Design review of a minibinder against a Spirosoma DUF3037 protein

The target was a DUF3037 domain-containing protein from Spirosoma, possibly a single domain of it. The site was a face of β-strands with adjoining loops, offering aromatic, polar and charged side chains.

Target sequence: MSSNYAGIQHILDDLDKNSFISQYDVLKYEHTTVKFQLRLQIKFIDQSVLFTNEYIGSTIRKYAFHWQQFDNQSIIRWDNAPHFPKLSSFPHHKHDYRQALEIVTDSVDISLVEVLTYIHNQLTNL

Starting binder, 84 residues: MSEEERKRLEELVKKERKELEKVIGPIPPQNRKMVDEILAEFIRAGETEEALESAAFLLSAFLNIDPEELFEKLKKAWKLFKEQ

Predicted structure:
Amino acid sequence: MSSNYAGIQHILDDLDKNSFISQYDVLKYEHTTVKFQLRLQIKFIDQSVLFTNEYIGSTIRKYAFHWQQFDNQSIIRWDNAPHFPKLSSFPHHKHDYRQALEIVTDSVDISLVEVLTYIHNQLTNL
Amino acid sequence: MSEEERKRLEELVKKERKELEKVIGPIPPQNRKMVDEILAEFIRAGETEEALESAAFLLSAFLNIDPEELFEKLKKAWKLFKEQ
């Protein structure tokens, strides 16, 4: 658990190295013997924003990663709130808002790094 | 699912947003859409205490409020939970 963390400085160093990130704010960081919590707001070079909330307790990981355009229109939210039990990936899922109606589909137990990689790929394929 | 169900959901979301604003103050216009999406999910999940905890966690990413603090505030104030 702690070794996979590398501490907050390693997370910040990784963010600083990403050329597609224009700025970020650490809204909450807490790491005790029983829990980890990290909340970030990350702005990208196209002015879109990712809001993150990640909690790791002794038996559960909870996360929400919400990506939106600069005009506040939602793009994608990845989260594992247990609201979609019919998905094969339950409780993990993503909300795709890019269509006329919201589409909820399977996802993985996704990490911040994986979300950032996805966004980076989206920004370079534009 | 149906157009009528969608309109009813929108009305319920507006009602729940007003209740949320009593707890945390006015929601900035830039966050309103995200908040409404999360409240719609809360309503469709059945408005249980577990759904409220999930909603608080999701909302805290946008509203810069500690998720545990938000959940406890919402739990105390929300009529539906006090009646359950």

The binder met this site mainly through its second and third helices. All structures and outcomes here were computed, and experiments might show otherwise. Each design was made from, and compared with, the best one so far, called the template.

With leucine 58 changed to tyrosine, the binder was predicted to bind far worse. Leu58, on the third helix, had rested against target Asp79. The variant could not be placed reliably on the target, so crowding by the larger ring was only a possible explanation.

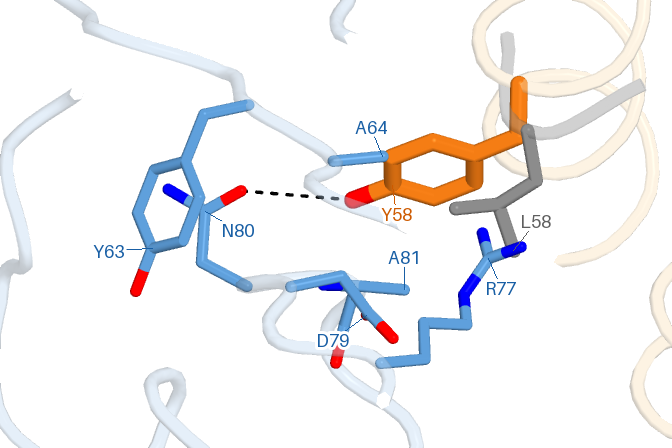
Leucine 58 (gray) to tyrosine (orange), with target residues including Arg77, Asp79 and Ala81 in blue. Only one of the repeated predictions is pictured each time, with dashes for its possible hydrogen bonds; only those that persist from model to model count as bonds in the text.

Arginine 6 to lysine, phenylalanine 57 to tyrosine and leucine 58 to proline sank the predicted affinity far below the template's. Phe57 had lain across target Asn53, Tyr55, Lys62, Tyr63 and Ala64, whereas tyrosine kept only Lys62. Pro58 touched target Ala64 but, lacking an amide hydrogen, may have distorted the helix. Position 6 stayed peripheral.

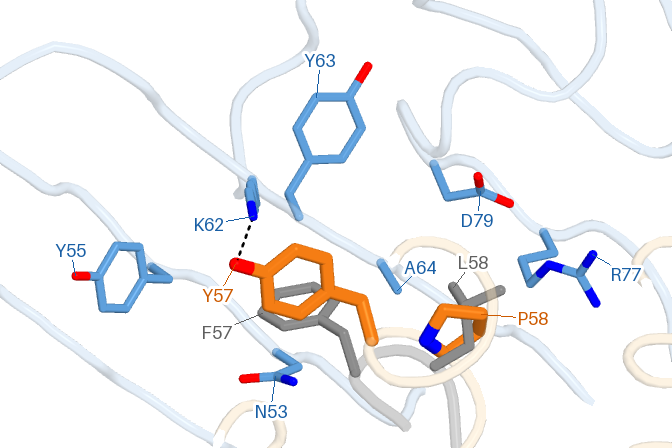
Phenylalanine 57 to tyrosine and leucine 58 to proline, near target Asn53, Lys62 and Ala64.

Alanine 51 to histidine stabilized the modelled complex and became part of the template. Alanine, on the third helix, had only grazed target His83. Histidine packed against it and hydrogen-bonded to the backbone of target Pro82, and a backbone hydrogen bond with His83 also formed. Binder Ser54 and Leu58 gained contacts on the same loop, suggesting that the polar ring anchored the helix there.

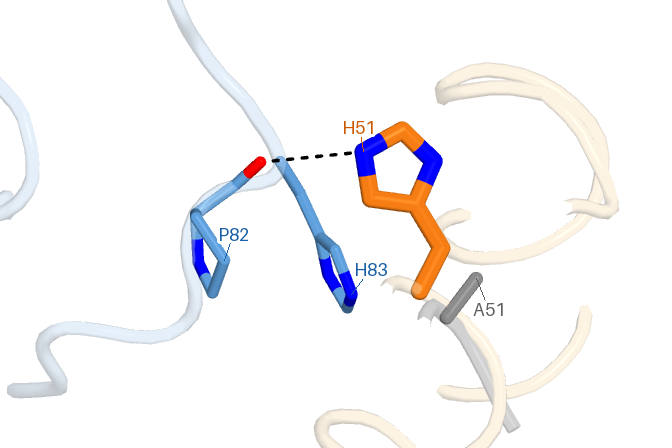
Alanine 51 to histidine, beside target Pro82 and His83.

For methionine 34 to leucine, serine 54 to leucine and phenylalanine 57 to aspartate, the computed interface was far worse. Met34 had contacted target Phe51, His66 and Gln68, and Ser54 target Ala81 and His83. No dependable structure emerged, though putting a charge in place of the well-packed Phe57 ring was a likely cost.

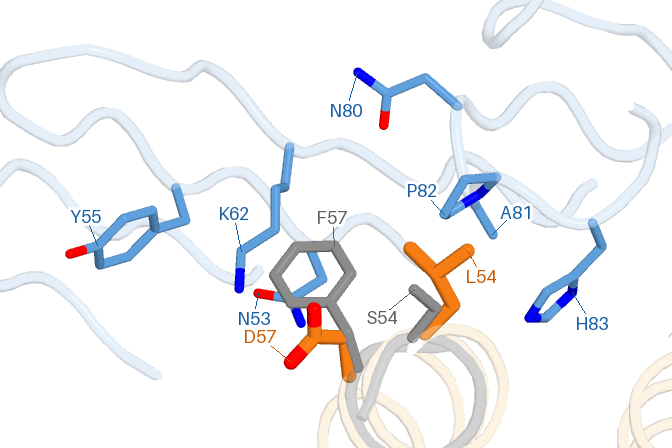
Phenylalanine 57 to aspartate and serine 54 to leucine, overlaid on the template's pose near target Tyr55 and His83.

Predicted binding deteriorated sharply with alanine 45 to leucine, serine 54 to threonine and isoleucine 65 to asparagine. Leu45 still met target His83, but Thr54 lost it. Asn65 added a backbone hydrogen bond to target Arg39, while binder Glu37 lost its bond to target Ser74. Extra bulk around His83 may have been responsible.

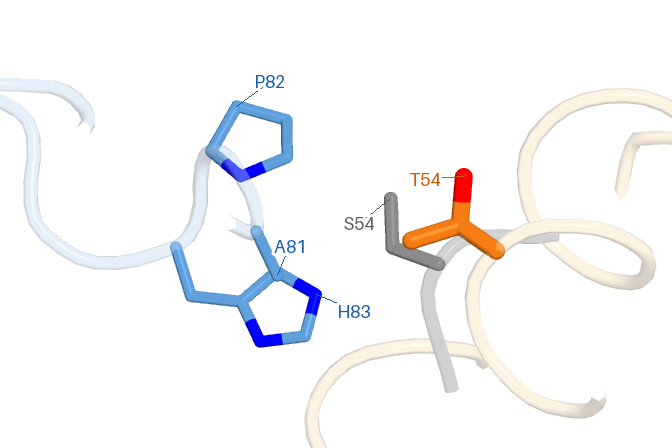
Serine 54 to threonine, beside target Ala81, Pro82 and His83.

With histidine 51 changed to tryptophan, the binder was expected to bind far worse. Tryptophan leaned on target Pro82 and His83 but made neither of histidine's hydrogen bonds, and binder Ala45 lost contact with His83. A larger ring apparently could not substitute for that polar fit.

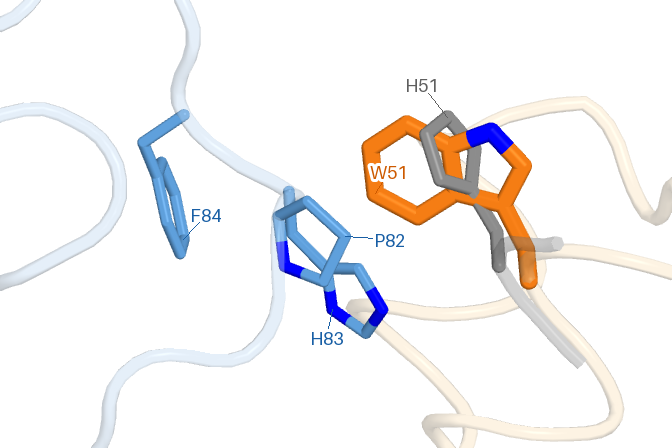
Histidine 51 to tryptophan, beside target Pro82, His83 and Phe84.

Glutamate 37 to tyrosine left predicted affinity about level, and the template was kept. This second-helix position gave up a hydrogen bond to target Ser74, stayed against Tyr97 and reached Glu102, plausibly an even trade.

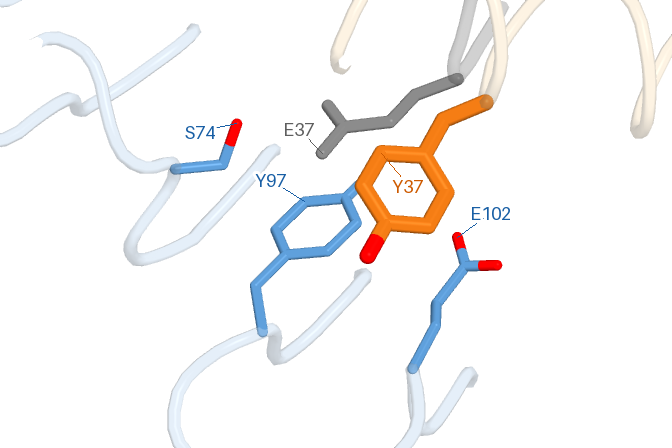
Glutamate 37 to tyrosine, with target Ser74, Tyr97 and Glu102.

Glutamate 50 to aspartate, phenylalanine 57 to tyrosine and phenylalanine 62 to aspartate greatly destabilized the modelled complex. The shorter Asp50 no longer reached target Pro82, and Tyr57 packed against only target Tyr55 and Lys62. Asp62 set a charge against target Phe51, where two rings had met. Any of these could have contributed.

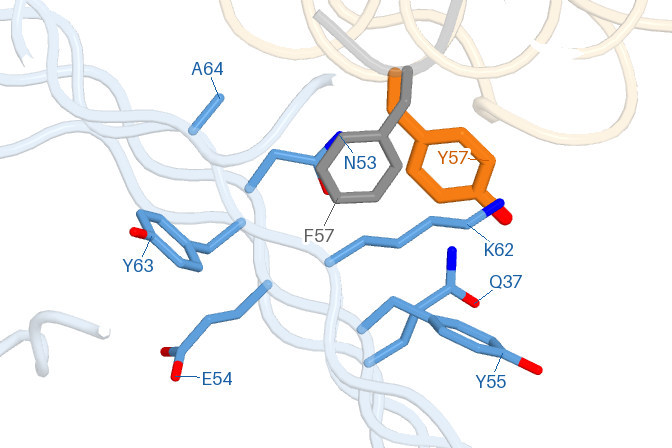
Phenylalanine 57 to tyrosine, among target Asn53, Tyr55 and Lys62.

Glutamine 30 to histidine, glutamate 41 to serine and serine 54 to asparagine gave a far poorer predicted interface. Glu41, on the second helix, had formed a salt bridge with target Arg77, hydrogen-bonded to His83 and packed against His83 and Phe84. Serine seemed too short for these roles. Asn54 shifted to target Pro82, and position 30 remained marginal.

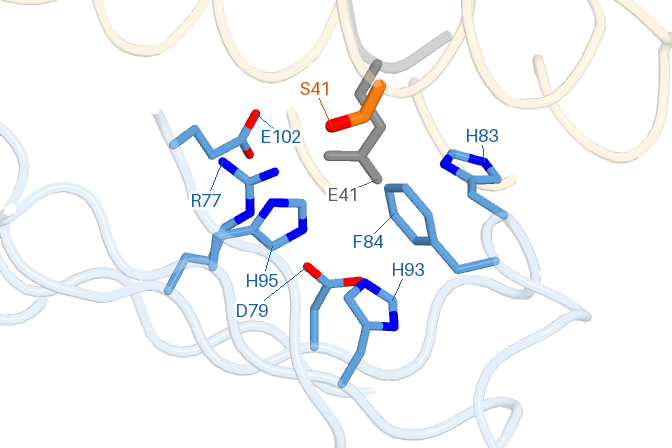
Glutamate 41 to serine, facing target Arg77, His83 and Phe84.

With glutamine 30 to arginine, lysine 33 to glutamate and leucine 58 to lysine, computed binding fell steeply. Arg30 reached target Asn72, and Glu33 made little contact. Lys58 hydrogen-bonded to target His83 but brought a positive charge near Arg77, while binder Glu41 lost its hold on His83. Repulsion and competition for that histidine were plausible causes.

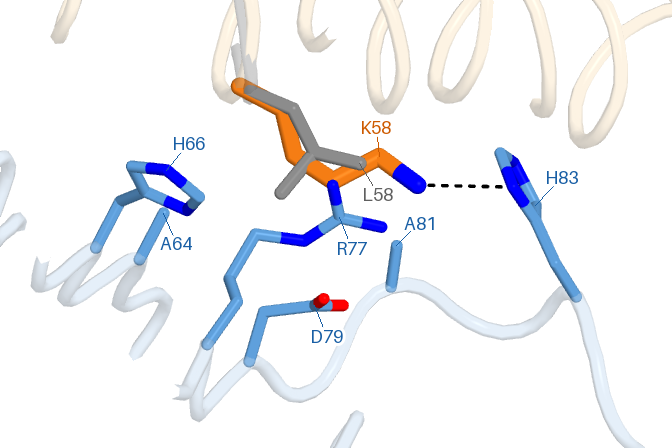
Leucine 58 to lysine, near target Arg77, Asp79 and His83.

Carrying phenylalanine 57 to asparagine, leucine 58 to aspartate and alanine 61 to serine, the binder was predicted to bind far worse. It had no trustworthy placement from which to read contacts. All three mutations made the third helix more polar, probably removing the hydrophobic face it laid on the strands.

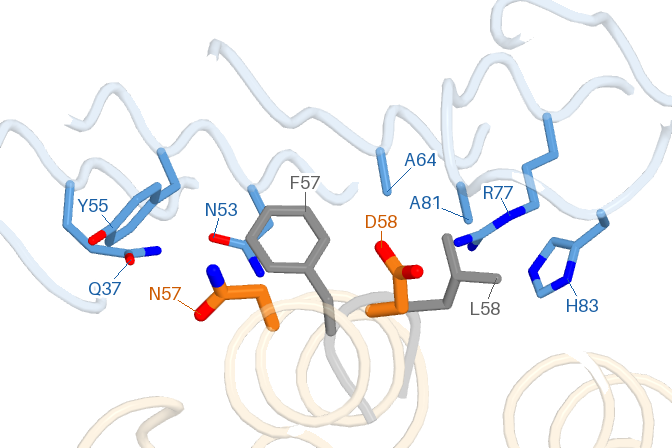
Phenylalanine 57 to asparagine and leucine 58 to aspartate, near target Asn53, Ala64 and Arg77.

Methionine 34 to leucine, histidine 51 to alanine and isoleucine 65 to valine lowered the expected affinity. Leu34 kept target His66 but lost Phe51 and Gln68, and Val65, like isoleucine, only brushed target Arg39. Ala51 surrendered the hydrogen bonds to target Pro82 and His83, which likely explained some of the decline, given histidine's earlier benefit on its own.

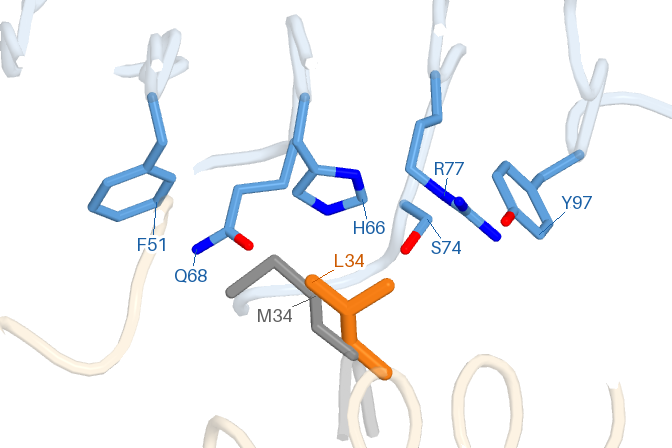
Methionine 34 to leucine, with target Phe51, His66 and Gln68.

Glutamate 41 to leucine destabilized the predicted complex. Leucine preserved the packing against target His83 and Phe84 but could form neither the salt bridge to Arg77 nor the hydrogen bond to His83. The carboxylate thus appeared worthwhile despite the nearby negative charge of target Asp79.

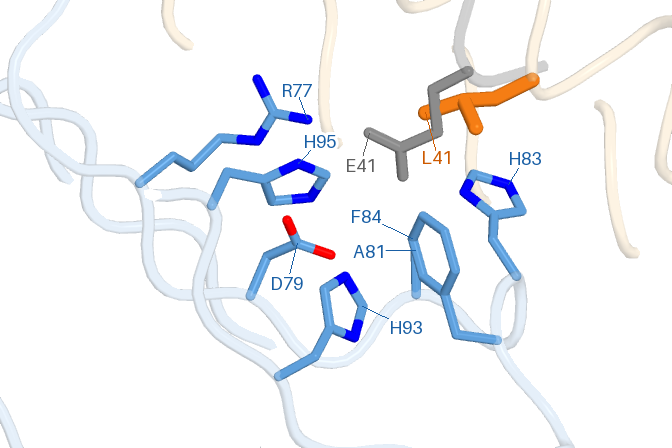
Glutamate 41 to leucine, facing target Arg77, Asp79, His83 and Phe84.

For alanine 45 to tyrosine, phenylalanine 57 to isoleucine and alanine 61 to tryptophan, the modelled interface was far worse. Tyr45 added target Phe84, and Trp61 spread over target Arg39, Phe51, Thr52, Asn53, Ala64 and His66. However, Ile57 retained only target Asn53, and binder Glu41 lost its hydrogen bond to target His83. The new bulk either failed to compensate or itself disturbed the fit.

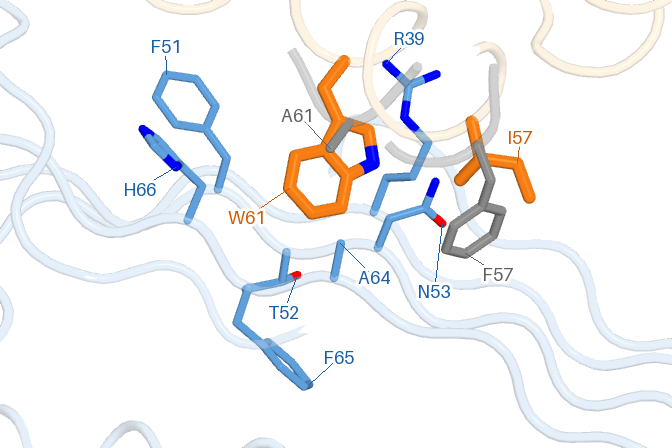
Alanine 61 to tryptophan and phenylalanine 57 to isoleucine, over target Phe51, Asn53 and His66.

Methionine 34 to asparagine, alanine 61 to methionine and isoleucine 65 to methionine improved predicted binding, and all three were carried forward. Where alanine had scarcely reached the strands, Met61 lay against target Phe51, Asn53, Ala64 and His66, perhaps filling a gap with its flexible chain. Asn34 exchanged packing for hydrogen bonds to target Gln68 and Ser74, and Met65 made a backbone hydrogen bond to target Arg39. No design separated their contributions.

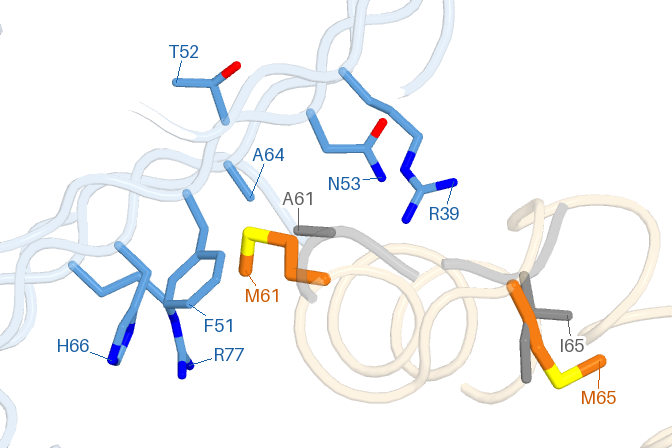
Alanine 61 and isoleucine 65 to methionine, with target Arg39, Phe51 and His66.

With phenylalanine 57 to asparagine, methionine 65 to tryptophan and glutamate 68 to leucine, the binder was expected to bind worse than the new template. Asn57 hydrogen-bonded to target Asn53 but lost the ring's broad packing, and Trp65 lost the backbone bond to target Arg39. A new contact between Leu68 and target Tyr55 seemingly did not make up the difference.

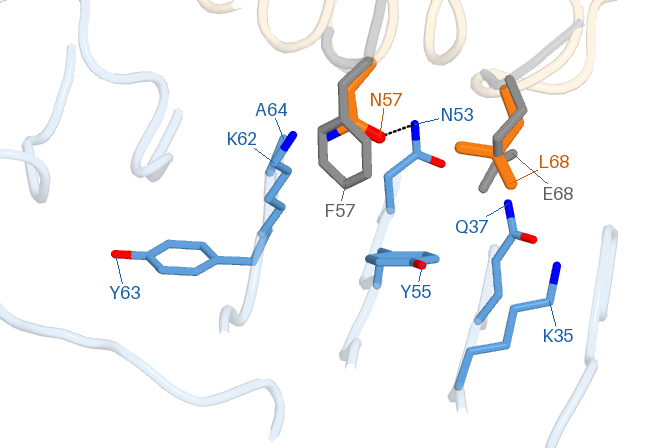
Phenylalanine 57 to asparagine and glutamate 68 to leucine, near target Lys35, Asn53 and Tyr55.

After glutamine 30 to serine, glutamate 37 to methionine and phenylalanine 62 to tryptophan, computed affinity stayed roughly level, and the mutations were not adopted. Trp62 kept target Phe51 and His66 and added a hydrogen bond to Gln68. Met37 rested on target Tyr97, and Ser30 remained peripheral. Contacts lost by binder Met61 and Met65 may have offset the gains.

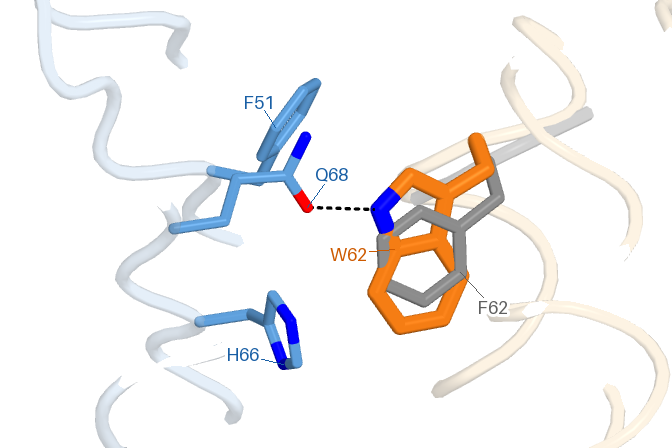
Phenylalanine 62 to tryptophan, with target Phe51, His66 and Gln68.

Lysine 33 to arginine, glutamate 41 to lysine and glutamate 50 to lysine destabilized the modelled complex. Lys41 paired with target Asp79 and hydrogen-bonded to His93 and His95, but faced Arg77 with a like charge, which may have outweighed those bonds. Arg33 lost the hydrogen bond to target Gln73, while Lys50 stayed on target Pro82.

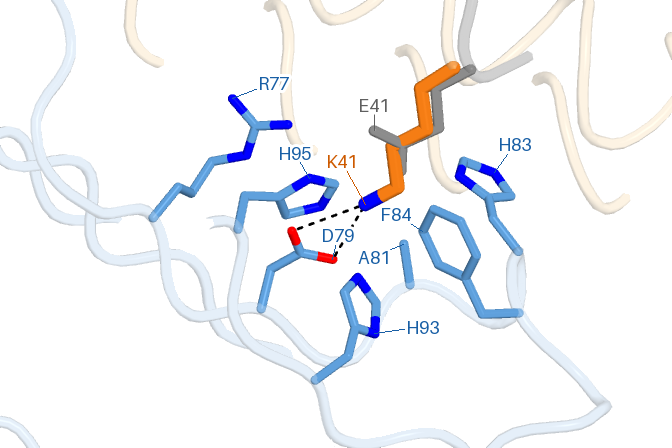
Glutamate 41 to lysine, among target Arg77, Asp79, His93 and His95.

Serine 54 to glycine, proline 67 to glutamine and leucine 80 to glutamate gave a better predicted interface and were kept. Gln67, on the fourth helix, gained a hydrogen bond to target Gln37, whereas position 80 had no lasting contact before or after. Gly54 gave up serine's contacts, yet binder His51 regained a backbone bond with target His83 and binder Leu58 reached target Arg77. Removing the side chain may have let the helix settle, although that mutation was not tested alone.

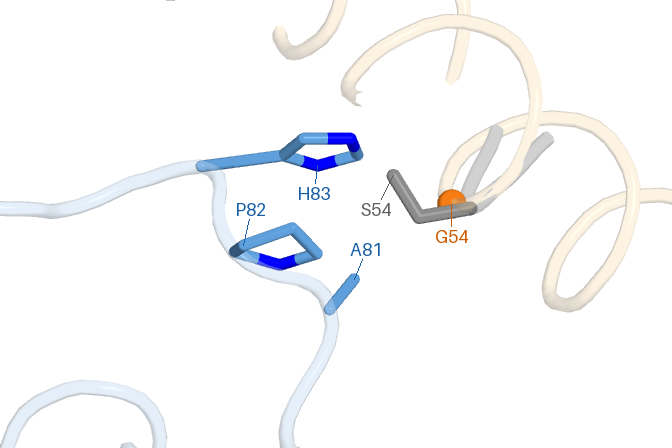
Serine 54 to glycine, beside target Ala81, Pro82 and His83.

That design was the best overall, with a confidently modelled interface and predicted binding far better than the start's. Its new residues were Asn34, His51, Gly54, Met61, Met65, Gln67 and Glu80.

Final sequence: MSEEERKRLEELVKKERKELEKVIGPIPPQNRKNVDEILAEFIRAGETEEHLEGAAFLLSMFLNMDQEELFEKLKKAWKEFKEQ

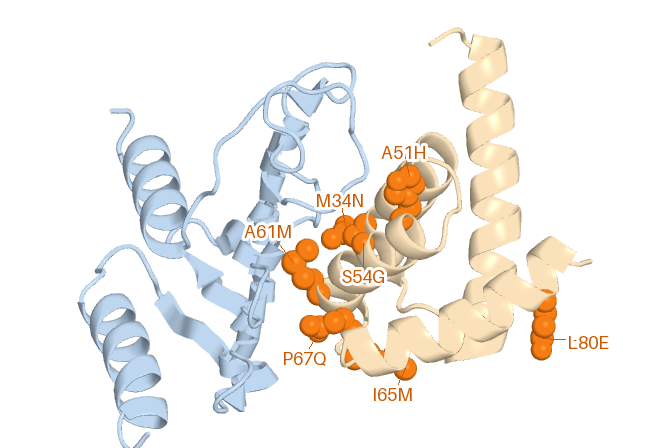
The final complex, with the target pale blue, the binder pale orange and side chains that differ from the start as orange spheres.

The predictions favored a hydrophobic third-helix face made of binder Phe57, Leu58, Met61 and Phe62, covering the target's strands. Every design that replaced Phe57 or Leu58 fared worse, though usually alongside other mutations. They also favored two polar anchors, each supported by single mutations: histidine at binder position 51 for target Pro82 and His83, and glutamate at 41 for target Arg77 and His83. Glycine at 54, methionine at 61 and 65, and hydrogen-bonding amides at 34 and 67 were favored only within combinations. Position 37 tolerated tyrosine or methionine, and 62 appeared to accept another aromatic. The changes to avoid, on these predictions, were added bulk at 54, tryptophan at 51, loss of the acid at 41, and charge or proline on the hydrophobic face.